# Fitting a nanobody to a polar sheet

A face built from β-strands and lined mostly with polar side chains is an awkward place to bind, because each polar group stripped of water needs a new partner. This site on a sigma 54 modulation/S30EA-like ribosomal protein from Pseudomonadota posed that problem, mixing histidines, threonines and charged residues with scattered nonpolar surface.

Target sequence: MRIKISTDNSMDGSEGLANAIRDLVQNELTNLEDHISSIEVHLSNPVGGTKGETEKHCMLEARLKGQKPTVVTHTALTAEQAAKGAASKMKSSLGSILGKQGDDHQSIRGDLEG

Starting nanobody: QVQLVESGGGLVQPGGSLRLSCAASGSTSGIMVMGWYRQAPGEQRESVASMETDGDIIYADSVKGRFTISRDNAKNTVALQMNSLKPEDTAVYYCHATAAYRGRFIHYWGQGTQVTVSS

Residues are numbered sequentially along each chain, not by an antibody scheme. All structures and binding changes were computed, and none was checked by experiment. Each round altered the binder's recognition loops (CDRs), beginning from the parent, the best design so far.

## Round 1: M32N and R104D

Binder M32, in CDR1, lay against target H57 and T73, while R104, in CDR3, grazed target M59. The substitutions likely made the binder neither tighter nor looser than the parent, which was kept. N32 lost target H57 but hydrogen-bonded to T73, binder H107 picked up target H57, and D104 stayed peripheral. These changes may have offset one another.

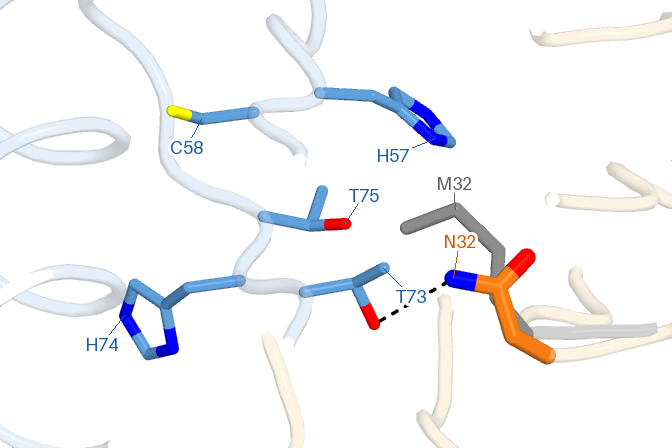
M32N near target H57 and T73, with the old side chain gray, the new one orange and target residues blue. The close-ups each come from a single predicted structure, whose polar contacts are dashed; the text follows the consensus of the predictions, so the two can differ.

## Round 2: D56G and F105Y

Binder D56, in CDR2, formed a salt bridge with target K89, and F105, in CDR3, covered the target strands around S44, H57 and M59. With the parent as the baseline, the pair lowered predicted affinity and was dropped. The variant could not be placed reliably, so a lost charge pair and a poorly accommodated hydroxyl are only possible causes.

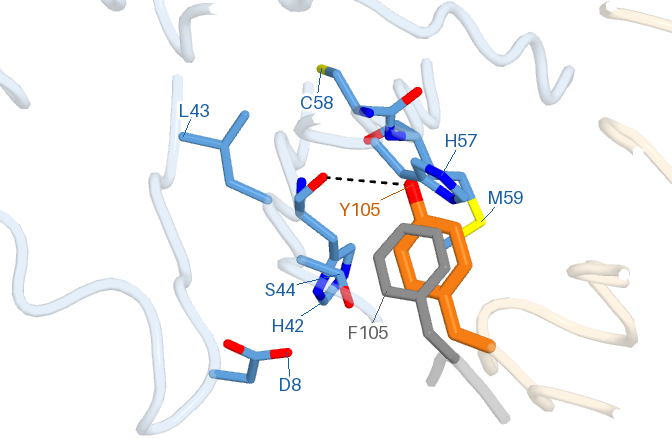
F105Y near target H42, S44, H57 and M59.

## Round 3: I58L and A100I

Binder I58, in CDR2, rested on target T75, A76 and L77, while A100, in CDR3, scarcely reached target M59 and T73. The pair is worth a look because it improved predicted binding, giving a new parent. L58 added target E55 to its contacts, and I100 settled against target M59. Fuller packing probably helped, though neither substitution was tested alone.

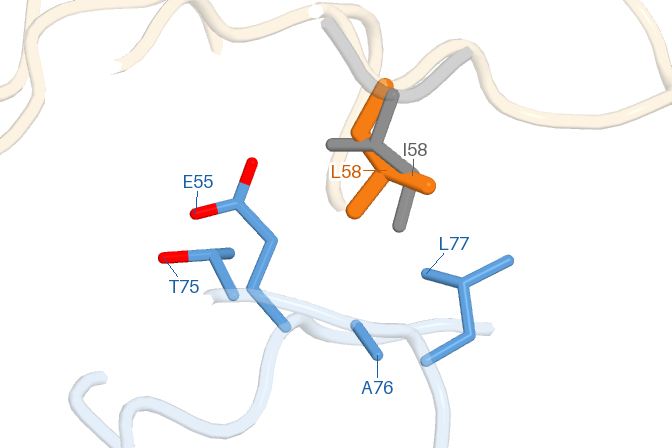
I58L near target E55, T75, A76 and L77.

## Round 4: D56E and T98Y

Binder D56 paired with target K89, and T98, in CDR3, touched and hydrogen-bonded to target H57. The substitutions likely made a far looser binder, and the parent stayed. No dependable model of the complex emerged. Tyrosine may have been too large for threonine's place, or the longer acid poorly positioned.

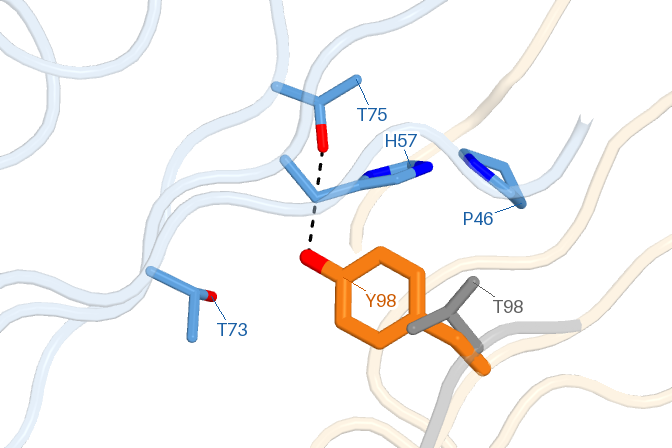
T98Y near target P46, H57 and T73.

## Round 5: T98V and I100L

Binder T98 hydrogen-bonded to target H57, and I100 leaned on target M59. Against the parent, these substitutions sharply lowered computed affinity and were discarded. Both roughly preserve size, but one removes a hydroxyl and the other moves a branch point. Without a trustworthy bound structure, the loss went unexplained.

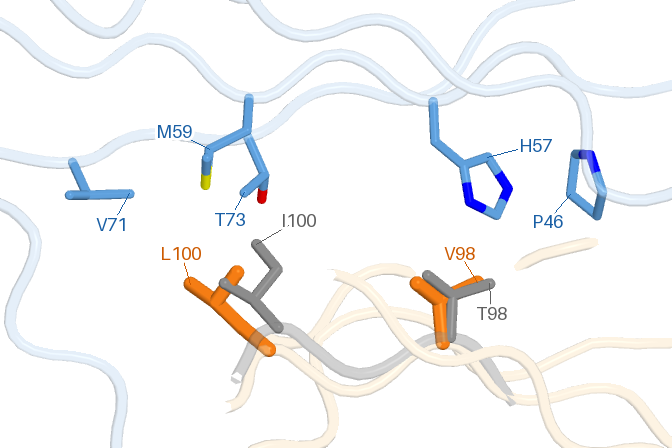
T98V and I100L, laid onto the parent's pose, near target H57, M59 and T73.

## Round 6: T98I and G103I

Binder T98 sat against target H57, while G103, in CDR3, skimmed target H42 and M59. This pair merits attention because it impaired modelled binding, leaving the parent in place. I98 touched target H57 without a hydrogen bond, and I103 met target E61. Binder Q44 and W109 lost target K51 and P46, respectively. Covering a carboxylate with hydrocarbon may have contributed.

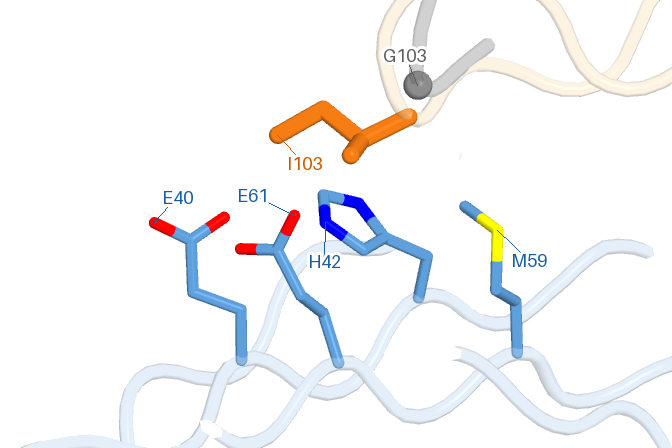
G103I near target H42, M59 and E61.

## Round 7: H96S and T98Y

In CDR3, binder H96 contacted target P46, and T98 held target H57. The substitutions likely loosened binding relative to the parent and were not kept. S96 made no lasting contact. Y98 still touched target H57, but binder F105 lost target H57 and C58, and binder H107 lost its hydrogen bond to target S44. The added ring may have displaced its neighbours.

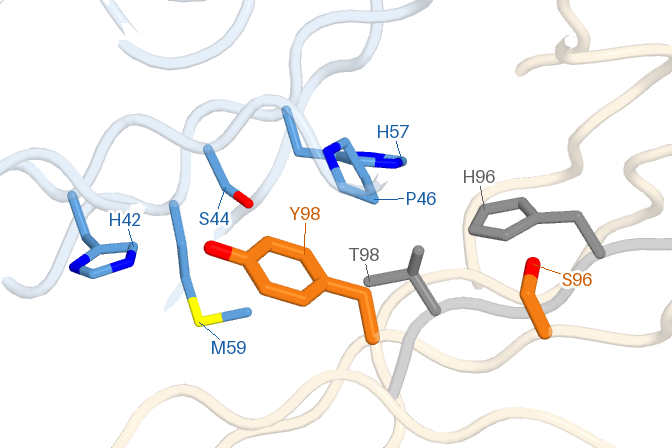
H96S and T98Y near target S44, P46 and H57.

## Round 8: M32D and G103R

Binder M32 lay on target H57 and T73, and G103 made only glancing contact with target H42 and M59. Compared with the parent, the pair raised predicted affinity and was carried forward. D32 hydrogen-bonded to target T73, R103 formed a salt bridge with target E61, and binder V33 reached target H57. Arginine plausibly suited that acid better than isoleucine had, although its contribution cannot be separated from that of D32.

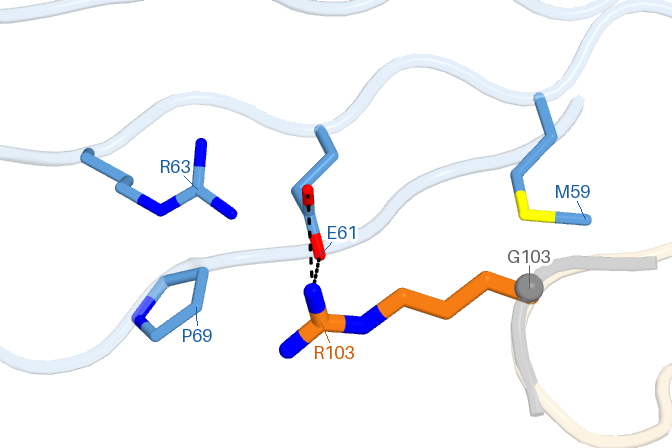
G103R near target M59, E61 and R63.

## Round 9: H96R and T98K

Binder H96 and T98 rested against target P46 and H57, respectively. The pair is instructive because it severely impaired predicted binding, so the parent was retained. The bound arrangement was too uncertain to read. Long, positively charged side chains so close together may have been hard to bury.

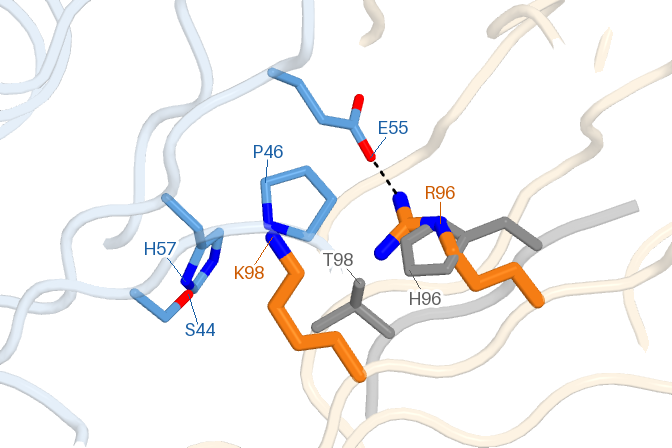
H96R and T98K near target P46, E55 and H57.

## Round 10: D32Q and D56Q

Binder D32 hydrogen-bonded to target T73, and D56 paired with target K89. The amides likely made a looser binder than the parent and were set aside. Q32 only brushed target T73, while Q56 exchanged the salt bridge for a hydrogen bond to target H74. That neutral bond probably did not repay what the acids had supplied.

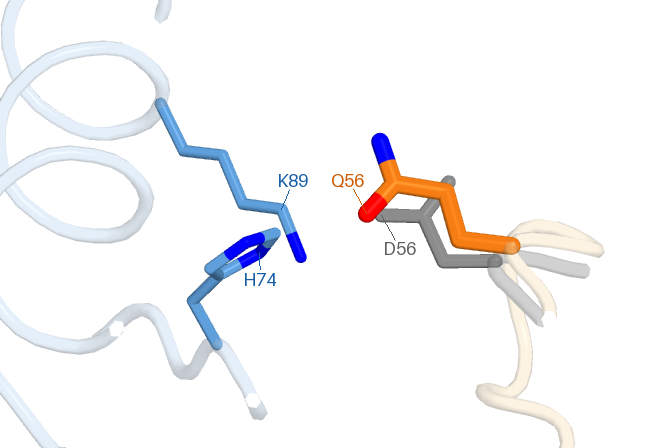
D56Q near target H74 and K89.

## Round 11: V33T and H107F

Binder V33, in CDR1, touched target H57, while H107, in CDR3, hydrogen-bonded to target S44 and lay against P46. The pair kept computed affinity near baseline, and the parent stood. T33 still met target H57, and F107 spread across target S44, N45, P46 and H57. The bond to target S44 disappeared, as did that between binder T98 and target H57, perhaps cancelling the broader packing.

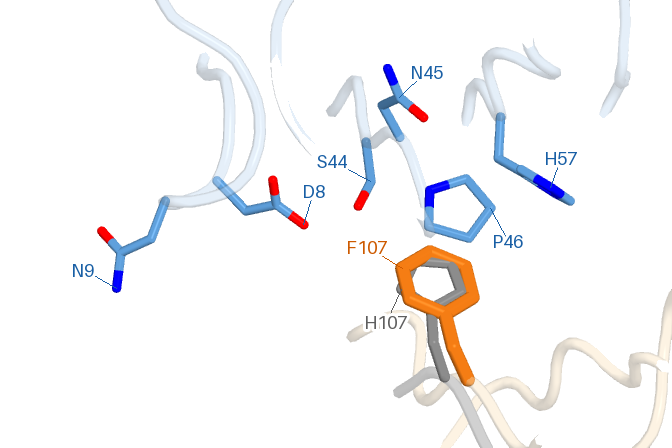
H107F near target S44, N45, P46 and H57.

## Round 12: T98Y and R104P

Binder T98 hydrogen-bonded to target H57, and R104 hovered by target D8 and M59. These substitutions deserve a look because they greatly weakened modelled binding; neither was kept. Y98 pressed on target S44 and H57, P104 had no stable partner, and binder F105 again lost target C58. Crowding by tyrosine would fit rounds 4 and 7, though proline may also have distorted the loop.

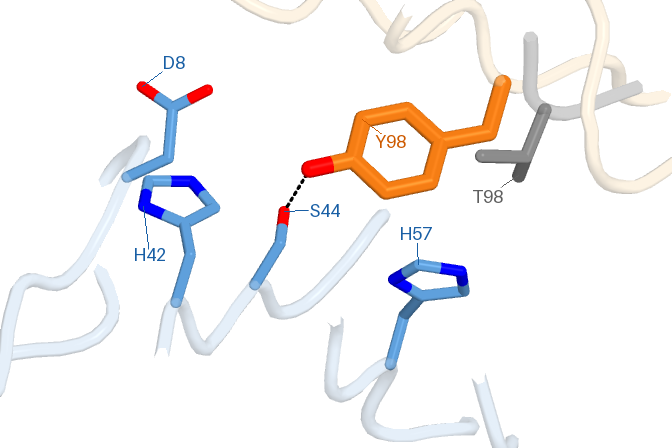
T98Y near target H42, S44 and H57.

## Round 13: H96Y and F105L

Binder H96 touched target P46, and F105 spanned target S44, H57, C58, M59 and T73. The variant was likely a looser binder than the parent, which remained. Y96 hydrogen-bonded to target E55 instead, L105 reached only target H57 and M59, and binder T98 lost its hydrogen bond. Leucine may have been too small to replace the flat ring.

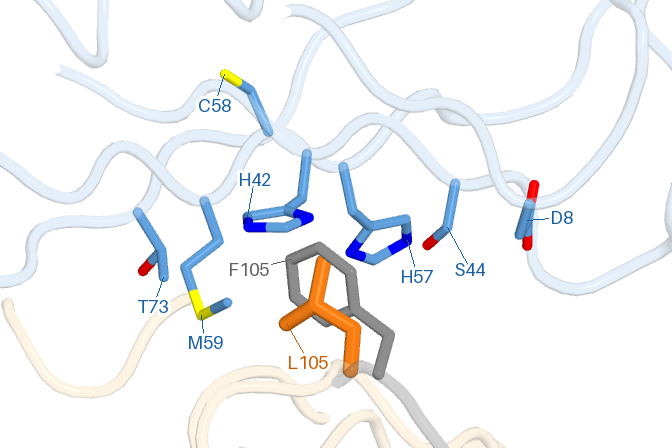
F105L near target S44, H57, C58, M59 and T73.

## Round 14: E52Y and H107I

Binder E52, in CDR2, contacted target H74, hydrogen-bonded to the backbone of target T75 and paired with target K89. Binder H107 engaged target S44 and P46. Relative to the parent, the substitutions steeply lowered predicted affinity and were rejected. No reliable structure resulted, but removing such a well-connected acid is a plausible cause.

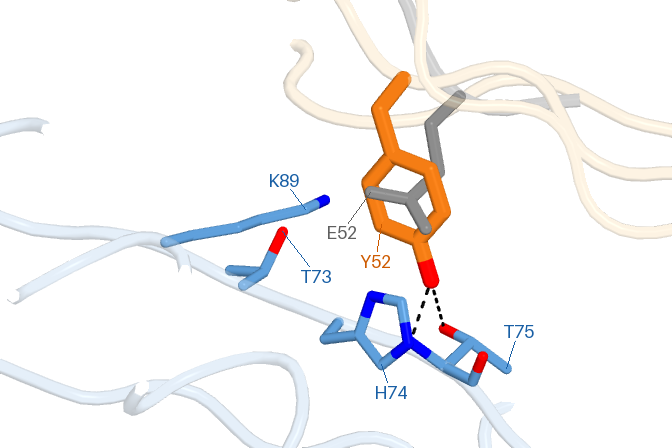
E52Y near target H74, T75 and K89.

## Round 15: Y59F and I100R

Binder Y59, in CDR2, grazed target L77, and I100 sat on target M59. The pair is worth noting because it impaired computed binding, leaving the parent unchanged. Both new residues kept the same partners, so the contacts do not explain the loss. Methionine may simply favor an uncharged neighbour.

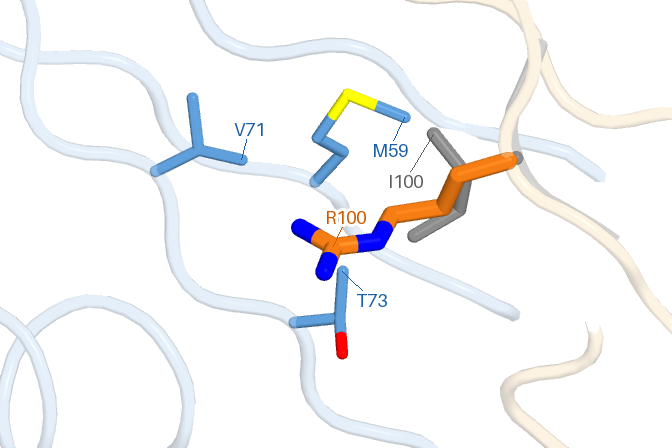
I100R near target M59, V71 and T73.

## Round 16: R104W and F105H

Binder R104 lightly touched target D8 and M59, while F105 covered the strands around target H57. The substitutions likely made the binder much looser than the parent and were abandoned. Its placement on the target was unresolved. A smaller, more polar ring at 105 may have packed poorly, or tryptophan may have disturbed the loop.

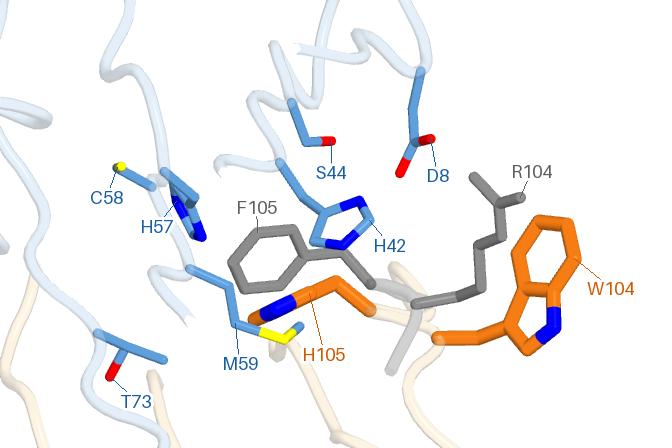
R104W and F105H, laid onto the parent's pose, near target S44, H57 and M59.

## Round 17: T98V and H107F

Binder T98 and H107 hydrogen-bonded to target H57 and S44, respectively. With the parent as the baseline, the pair raised predicted affinity and was adopted. V98 rested on target H57, and F107 on target N45, P46 and H57. Binder Y37 and S47 made new hydrogen bonds to target E55, although S47 gave up its bond to that residue's backbone.

Each substitution had appeared with another partner without a predicted gain. In round 11, F107 coincided with T98 losing its hydrogen bond, so valine may have removed a stranded hydroxyl while preserving shape.

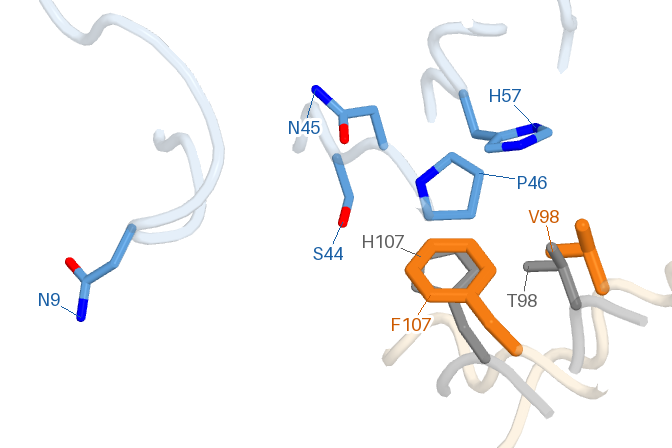
T98V and H107F near target N45, P46 and H57.

## The final design

The best design came from round 17 and carried M32D, I58L, T98V, A100I, G103R and H107F. It was predicted to bind far better than the starting nanobody, with moderate confidence in the modelled interface.

Final sequence: QVQLVESGGGLVQPGGSLRLSCAASGSTSGIDVMGWYRQAPGEQRESVASMETDGDILYADSVKGRFTISRDNAKNTVALQMNSLKPEDTAVYYCHAVAIYRRRFIFYWGQGTQVTVSS

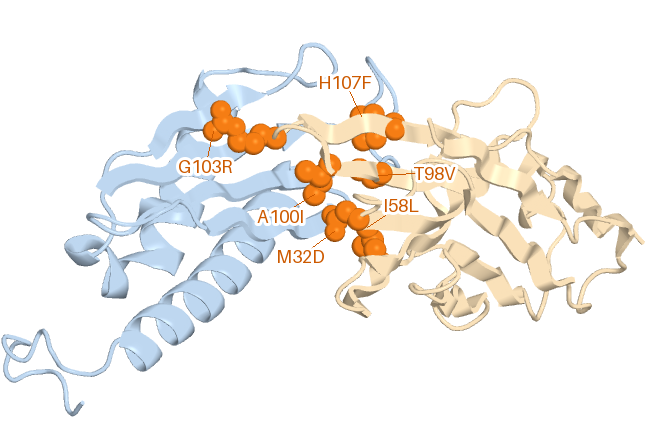
The final complex, with the target pale blue, the binder pale orange and side chains that differ from the start as orange spheres.

## What this target wants

The predictions favor a closely fitted, nonpolar CDR3 surface over target P46, H57 and M59: phenylalanine at binder positions 105 and 107, isoleucine at 100, and compact valine at 98 when paired with F107. Binder H96 and W109 covered target P46, and binder L58 extended the packing to target T75 through L77.

Around that centre, they favor matched polar groups. Binder E52, D54 and D56 faced target K89, binder R103 paired with target E61, and the short D32 bonded to target T73. The binder's framework residues Y37, S47 and S50 hydrogen-bonded to target E55.

The predictions argue against bulky residues at binder position 98, arginine at 100, and replacing E52, D56, H96 or F105. Because substitutions always came in pairs, each preference is an inference that may depend on its neighbours.